The target is a response regulatory domain-containing protein from Flavobacterium.

Target sequence: MEVLNKMKKGLVYDNQKYFSRFLKYEFEQEFDFNVCRNFDYFDQKLNDYSVIIFVIYSEDEIFDFISVYKKGIPVIVCSFNKIILEKLKKMEDISVLDTSSLRSELIIELRNFFNFSIPQYVQK

Starting minibinder, the first template: MEEFESGVSEEERRELEELRKEYMEELLDILEQAIKKIREAEENGESVEEVEKEFIEKGEKATKKFKFLKRKIEKKYGKKDDN

Backbone model:
């Protein structure tokens, strides 16, 4: 009898969907990522998710992030915008990812975040 | 016919870019304060939702100010697309 391992669920807020395609491809064996746009999707059942990946391109997304901060689910904020990145890195208790990094660096940083923040995460 | 303007003068573009930078920095400052206050509220057993609402309202005020100033700049340079 084999023991079924449940995939963890991840929520990706990504208005442009480019980073979410990378996430789905690279972490296919580890997460079932649901991609959403617009603030309205963040009122849904967040309790089912083990992680939230929140992509900020501009000022349009900044205040949507407040709604997911401290909801009891690990959050990493991703951006390529240098002004946003520099400010976010100075804020306490926020995990930040520079999406302009090399693919290999992104994967390493994301796995470090998952290991640190998500109970029972298993790298595959 | 030659096309040599994108519809916005270089001077208008610079003013809009500076306004947008100031707006983004204001939103990020408000976000930083929100995060500090949310952490304090959790430590004190207070409502995080009320702090969240307070700072969303501050962000909305900053956005209204930005939109107002943007329209002033656009009028200064004679924008055509008013309704």
């Amino acid at each position: 009898m084999e023991v079924l391992n449940k995939m963890k669920k991840g929520l990706v807020y990504d208005n442009q969907k480019y980073f979410s395609r990378f996430l789905k491809y690279e972490f296919e064996q580890e997460f079932d990522f649901n991609v959403c746009r617009n603030f309205d999707y963040f009122d849904q059942k967040l309790n089912d998710y083990s992680v939230i990946i929140f992509v900020i391109y501009s000022e349009d997304e900044i205040f949507d992030f407040i709604s997911v901060y401290k909801k009891g689910i690990p959050v990493i904020v991703c951006s390529f915008n240098k002004i946003i990145l520099e400010k976010l890195k100075k804020m306490e208790d926020i995990s930040v990812l520079d999406t302009s990094s090399l693919r290999s660096e992104l994967i390493i940083e994301l796995r470090n975040f998952f290991n640190f923040s998500i109970p029972q995460y298993v790298q595959k | 016919m030659e096309e040599f303007e994108s519809g916005v003068s270089e001077e208008e573009r610079r003013e809009l870019e500076e306004l947008r930078k100031e707006y983004m920095e204001e939103l990020l400052d408000i976000l930083e304060q929100a995060i500090k206050k949310i952490r304090e509220a959790e430590e004190n057993g207070e409502s995080v939702e009320e702090v969240e609402k307070e700072f969303i309202e501050k962000g909305e005020k900053a956005t209204k100010k930005f939109k107002f100033l943007k329209r002033k700049i656009e009028k200064k340079y004679g924008k055509k697309d008013d309704n």

All structures and binding effects here are computed predictions, not measurements.

## Step 1

What does M24->R + E52->I + E57->K do to the binder? M24 rests against target I83 and I84, E52 forms a salt bridge with target K71, and E57 has no steady partner.

Prediction: Binding is computed to be weaker, so the template stays. R24 pairs with target E59 but leaves I84, and I52 loses the salt bridge. Binder L28 also leaves target I83 and I84, so lost hydrophobic packing may outweigh the gains.

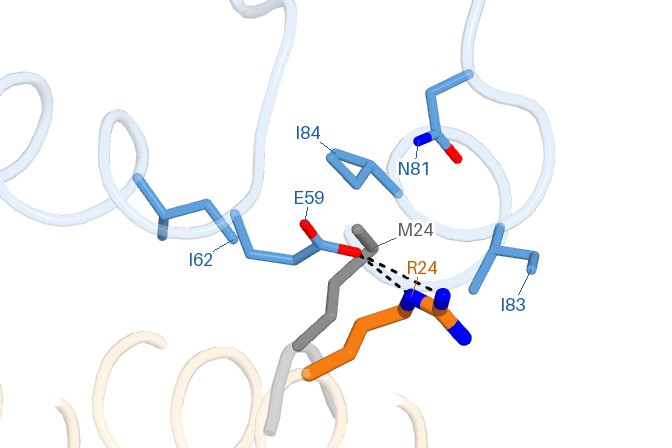
M24->R near target E59, I83 and I84, with the old side chain gray, the new one orange and target residues blue. The close-ups each come from a single predicted structure, whose polar contacts are dashed; a bond that most other predictions lack is treated as absent in the text.

## Step 2

How does I38->M + E52->Q + F55->Y fare? I38 touches target Y69 and K70, E52 pairs with target K71, and F55 grazes target F63 and I66.

Prediction: Expected binding is about the same, and the template is kept. M38 loses target K70, Q52 hydrogen-bonds to the target backbone at I66 and Y69, and Y55 leans on target I66. Gains and losses plausibly cancel.

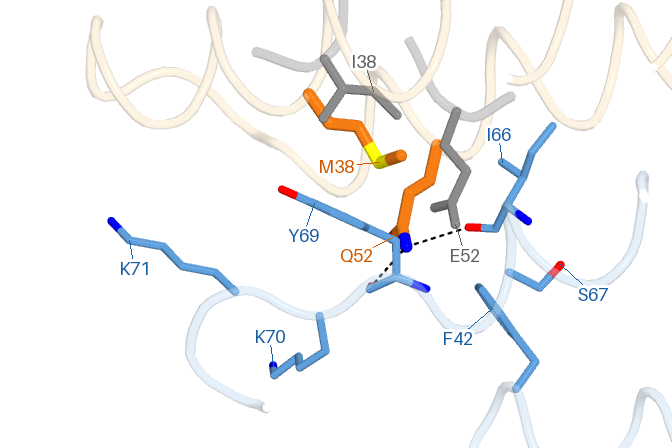
E52->Q and I38->M beside target I66, Y69, K70 and K71.

## Step 3

What follows from R20->I + L27->Y + E32->S? R20 forms a salt bridge with target E59, L27 lies against target E59, I62 and F63, and E32 touches target M91.

Prediction: The set is computed to be strongly unfavorable. No reliable bound arrangement emerges, so the new contacts are unknown. Losing a charge pair or crowding the leucine's site could be responsible.

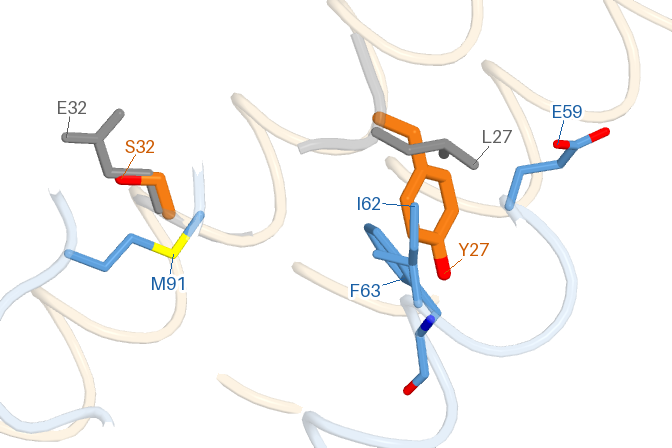
L27->Y and E32->S, laid onto the template's pose, near target E59, I62, F63 and M91.

## Step 4

What about Y23->L + L27->T + L31->E? Y23 touches target E59, while L27 and L31 together cover target E59, I62, F63, F65, I66 and M91.

Prediction: These replacements are expected to hurt badly, and the binder cannot be placed with confidence. A likely reason is that polar threonine and charged glutamate are poor partners for a mostly hydrophobic surface.

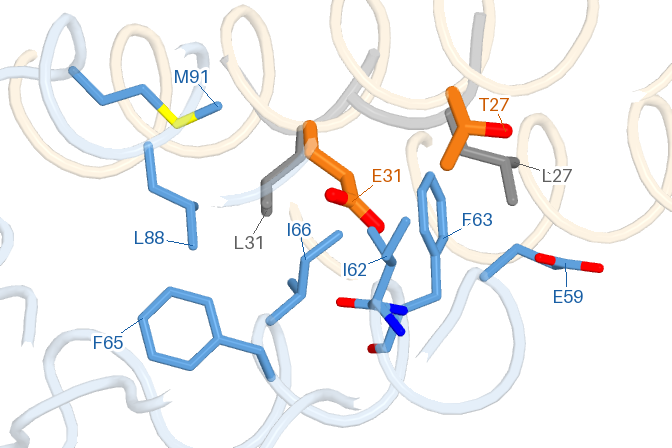
L31->E and L27->T, overlaid on the template's pose, with target I62, F63, F65, I66 and M91.

## Step 5

What does M24->Y + I35->M + I56->S do? M24 contacts target I83 and I84, I35 contacts target Y69 and I94, and I56 brushes target F63.

Prediction: Modelled binding is much stronger, and this design becomes the template. Y24 keeps both isoleucine contacts and adds packing and a hydrogen bond with target E59. M35 trades target I94 for M91, while S56 remains marginal. Tyrosine may suit this boundary between nonpolar and acidic surface, though no replacement can be credited alone.

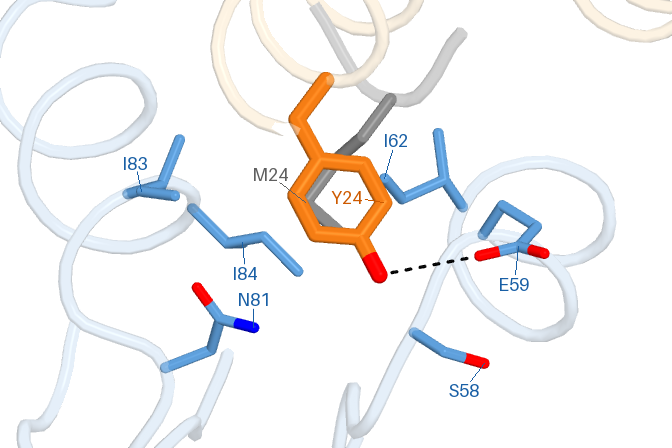
M24->Y among target E59, I62, I83 and I84.

## Step 6

How does Y23->N + Y24->R + L28->F compare? Both tyrosines touch target E59, Y24 also covers target I83 and I84, and L28 sits among target I62, I84, K87 and M91.

Prediction: The combination is computed to be very unfavorable. N23 loses steady contact, R24 pairs with target E59 but leaves I84, and F28 trades target I62 for L88. Binder R20 and D29 lose their salt bridges, so the new charge pair probably fails to repay the disruption.

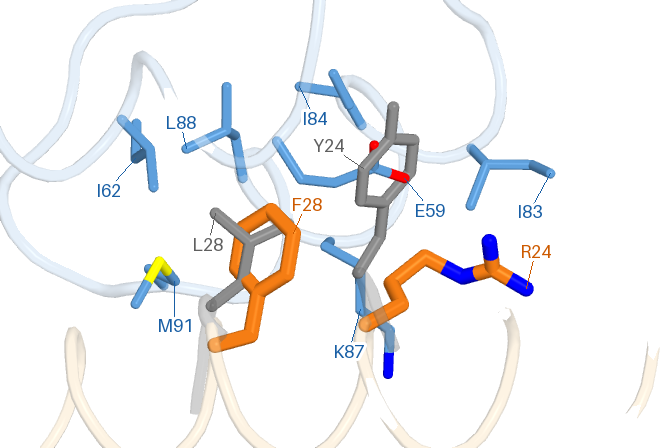
L28->F and Y24->R near target E59, I84, K87 and L88.

## Step 7

What comes of M35->Y + R39->N + F55->R? M35 touches target Y69 and M91, R39 hydrogen-bonds to target Y69 and pairs with D93, and F55 covers target F63 and I66.

Prediction: Expected binding is far weaker, with no dependable model of the complex. Placing a charge at hydrophobic position 55 may be costly, as may shortening the side chain at 39.

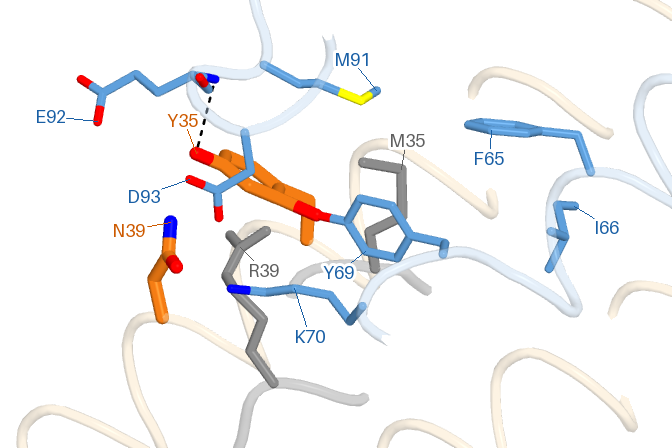
M35->Y and R39->N beside target Y69, M91 and D93.

## Step 8

What is the effect of Y24->V + L28->I + M35->K? Y24 spans target E59, I83 and I84, L28 meets target I62, I84, K87 and M91, and M35 meets target Y69 and M91.

Prediction: This is expected to hurt greatly, and the binder's placement becomes uncertain. Valine and isoleucine branch near the backbone and may fit this helix poorly, while lysine brings charge to a largely nonpolar site.

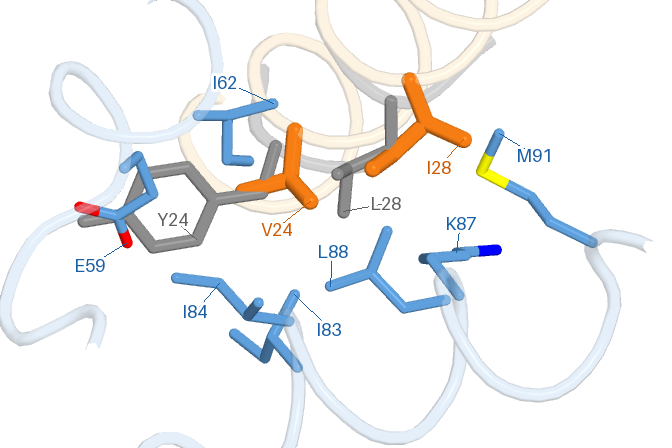
L28->I and Y24->V with target E59, I62, I83, I84 and K87.

## Step 9

How does Y23->H + Y24->N + F55->M turn out? Y23 and Y24 contact target E59, Y24 also touches target I83 and I84, and F55 rests on target F63 and I66.

Prediction: Computed binding is much weaker, and no convincing complex appears. All three large rings give way to smaller side chains, which may leave the interface underfilled.

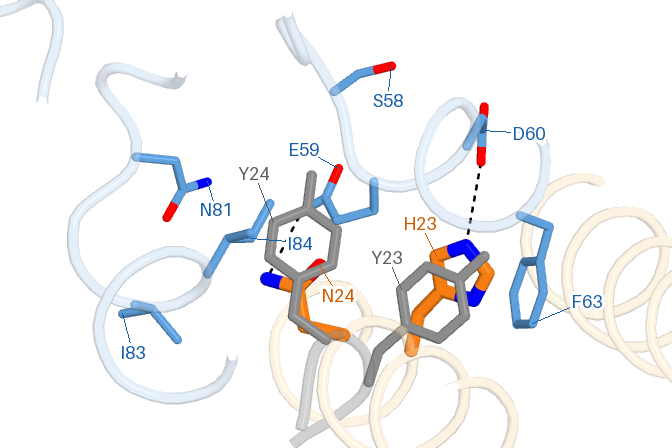
Y24->N and Y23->H near target E59, F63, I83 and I84.

## Step 10

What happens with V8->L + E43->K + F55->G? V8 and E43 make no lasting target contact, and F55 lies against target F63 and I66.

Prediction: The step is computed to be highly unfavorable. L8 and K43 still lack partners, and G55 only skims target F63. Losing the ring is the likeliest cause, and glycine may also loosen the binder's second helix.

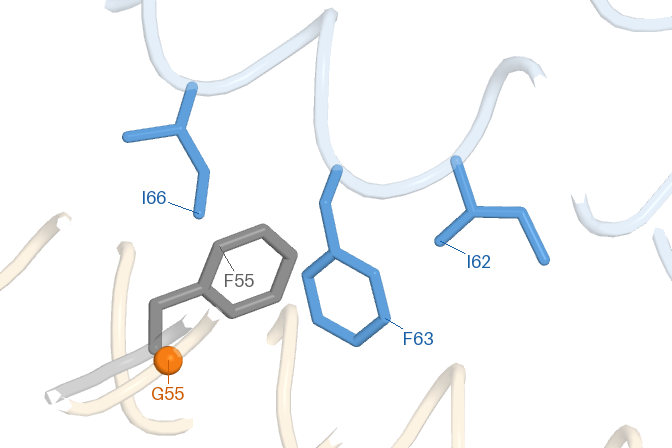
F55->G beside target I62, F63 and I66.

## Step 11

What does E32->F + I38->Y + R39->E change? E32 touches target M91, I38 touches target I66, Y69 and K70, and R39 engages target Y69 and D93.

Prediction: Much weaker binding is expected. F32 keeps its partner, but Y38 makes only glancing contact. E39 retains the hydrogen bond to target Y69 and pairs with K70, yet lies near the target's negative D93. Repulsion and lost packing at 38 may both contribute.

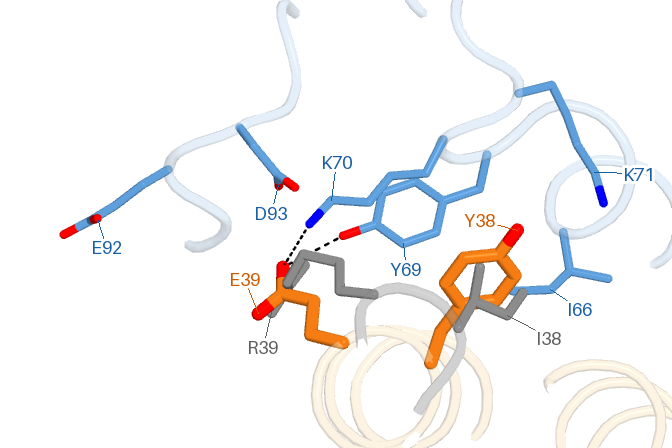
R39->E and I38->Y among target I66, Y69, K70 and D93.

## Step 12

What results from Y24->H + E25->Q + L31->G? Y24 contacts target E59, I83 and I84, E25 grazes target K87, and L31 covers target F65 and I66.

Prediction: The replacements are expected to hurt severely, leaving no trustworthy bound structure. Glycine strips a hydrophobic side chain from mid-interface, and histidine may be too short to do the tyrosine's job.

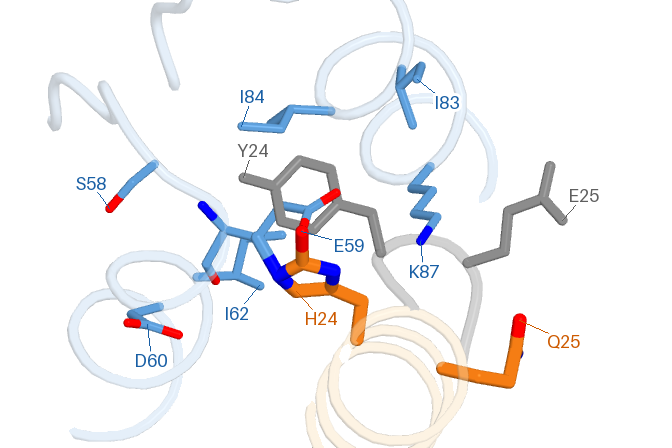
Y24->H and E25->Q near target E59, I83, I84 and K87.

## Step 13

How does L31->I + R39->Y + E42->L perform? L31 meets target F65 and I66, R39 engages target Y69 and D93, and E42 lies along target K70.

Prediction: Modelled binding is far weaker, and the binder's position is unresolved. No contacts are available to explain this, though tyrosine cannot reproduce the arginine's salt bridge.

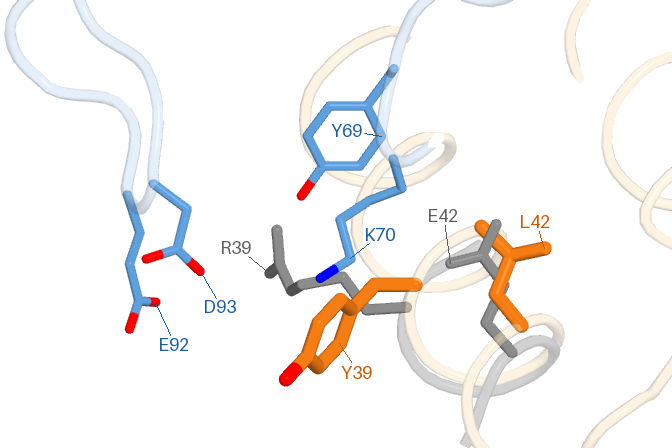
R39->Y and E42->L, laid onto the template's pose, beside target Y69, K70 and D93.

## Step 14

What about Y24->F + A34->E + E52->T? Y24 hydrogen-bonds to target E59 and covers I83 and I84, A34 brushes target I66, and E52 touches target I66 and pairs with K71.

Prediction: The set is computed to be sharply unfavorable, without a reliable complex. Phenylalanine lacks the hydrogen-bonding hydroxyl, but a new charge beside target I66 could matter as much.

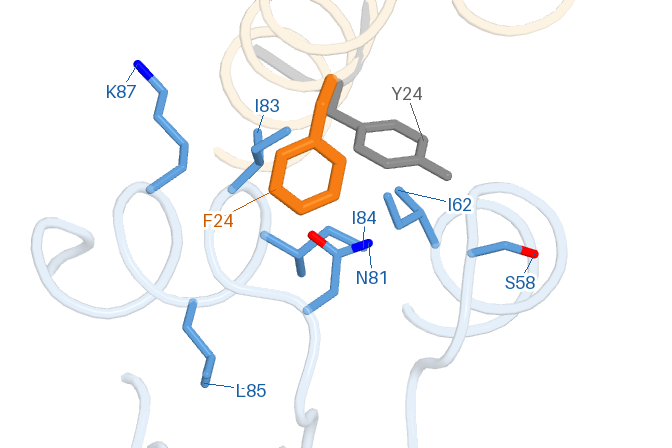
Y24->F, overlaid on the template's pose, near target I62, I83 and I84.

## Step 15

What follows from I30->L + I38->V + G59->S? I30 has no steady partner, I38 touches target I66, Y69 and K70, and G59 grazes target F63.

Prediction: These replacements are expected to help, and all three enter the template. L30 still lacks a partner, V38 keeps the same neighbors, and S59 settles against target F63. Binder A34 now rests on target I66, although binder E52 loses its salt bridge. Small size adjustments may let the helices seat more closely.

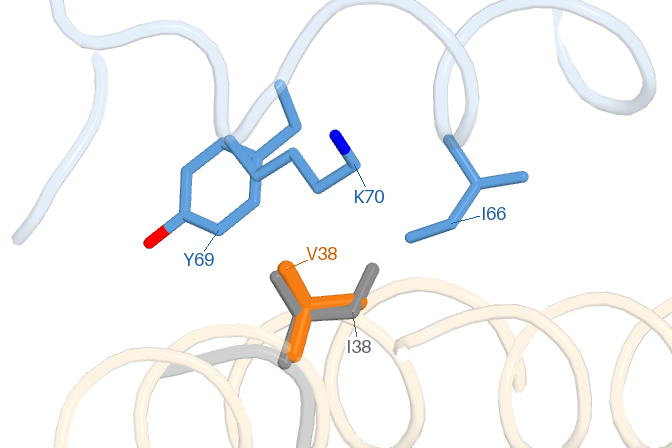
I38->V with target I66, Y69 and K70.

## Step 16

How does L27->Q + L28->F + K79->L fare? L27 contacts target E59, I62 and F63, L28 contacts target I62, I84, K87 and M91, and loop residue K79 has no steady partner.

Prediction: Computed binding is much weaker. Q27 only brushes target F63, F28 trades target I84 for L88, and L79 stays unengaged. Glutamine probably cannot replace the leucine's hydrophobic packing, and the ring may displace its neighbors.

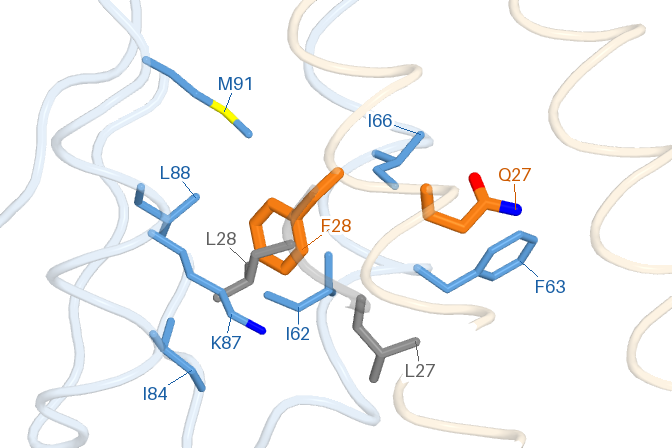
L28->F and L27->Q near target I62, F63, I84 and L88.

## Step 17

What does E25->D + L28->F + A34->Y do? E25 touches target K87, L28 sits among target I62, I84, K87 and M91, and A34 meets target I66.

Prediction: The step is computed to be very unfavorable. D25 pairs with target K87, F28 adds target L88, and Y34 adds target Y69. However, binder K21, D29 and L31 lose their links to target I83, K87 and I66, respectively. The larger rings may wedge the surfaces apart.

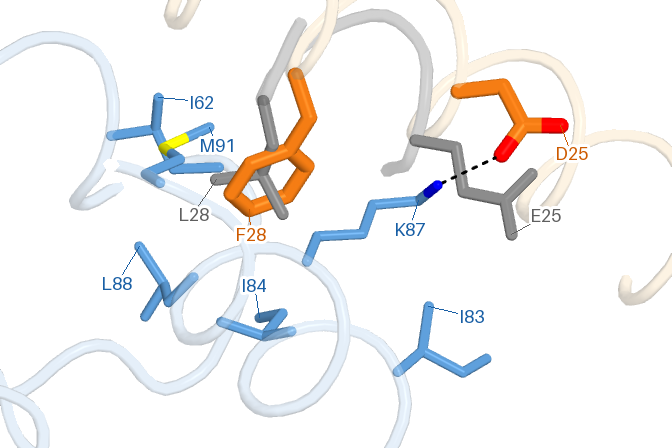
L28->F and E25->D among target I62, I84, K87, L88 and M91.

## What this target wants

The best design combines M24->Y + I35->M + I56->S from step 5 with I30->L + I38->V + G59->S from step 15. Its predicted binding is much stronger than that of the starting design, and its interface is modelled with confidence.

Final sequence: MEEFESGVSEEERRELEELRKEYYEELLDLLEQAMKKVREAEENGESVEEVEKEFSEKSEKATKKFKFLKRKIEKKYGKKDDN

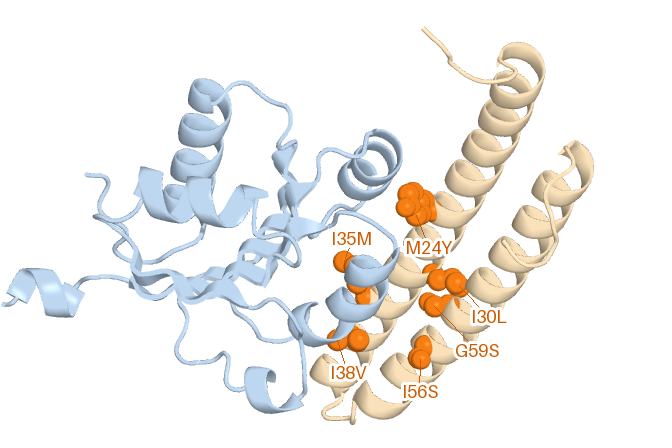
The final complex, with the target pale blue, the binder pale orange and side chains that differ from the start as orange spheres.

The predictions favor a hydrophobic stripe along the binder's first helix: leucines at 27, 28 and 31, methionine at 35, and compact residues at 34 and 38. Together these cover target I62, F63, F65, I66, Y69, I84 and M91. Tyrosine at binder position 24 links hydrophobic packing to a hydrogen bond with target E59. From the second helix, an aromatic ring at 55 and a small serine at 59 meet target F63. At the rim, binder R20 and D29 pair with target E59 and K87, and binder R39 hydrogen-bonds to target Y69.

The predictions disfavor designs with polar residues or glycine in the stripe, large rings at 27, 28, 34, 35 or 38, no ring at 55, or no arginine at 39. Since every replacement comes in a group, these preferences for single positions remain inferences.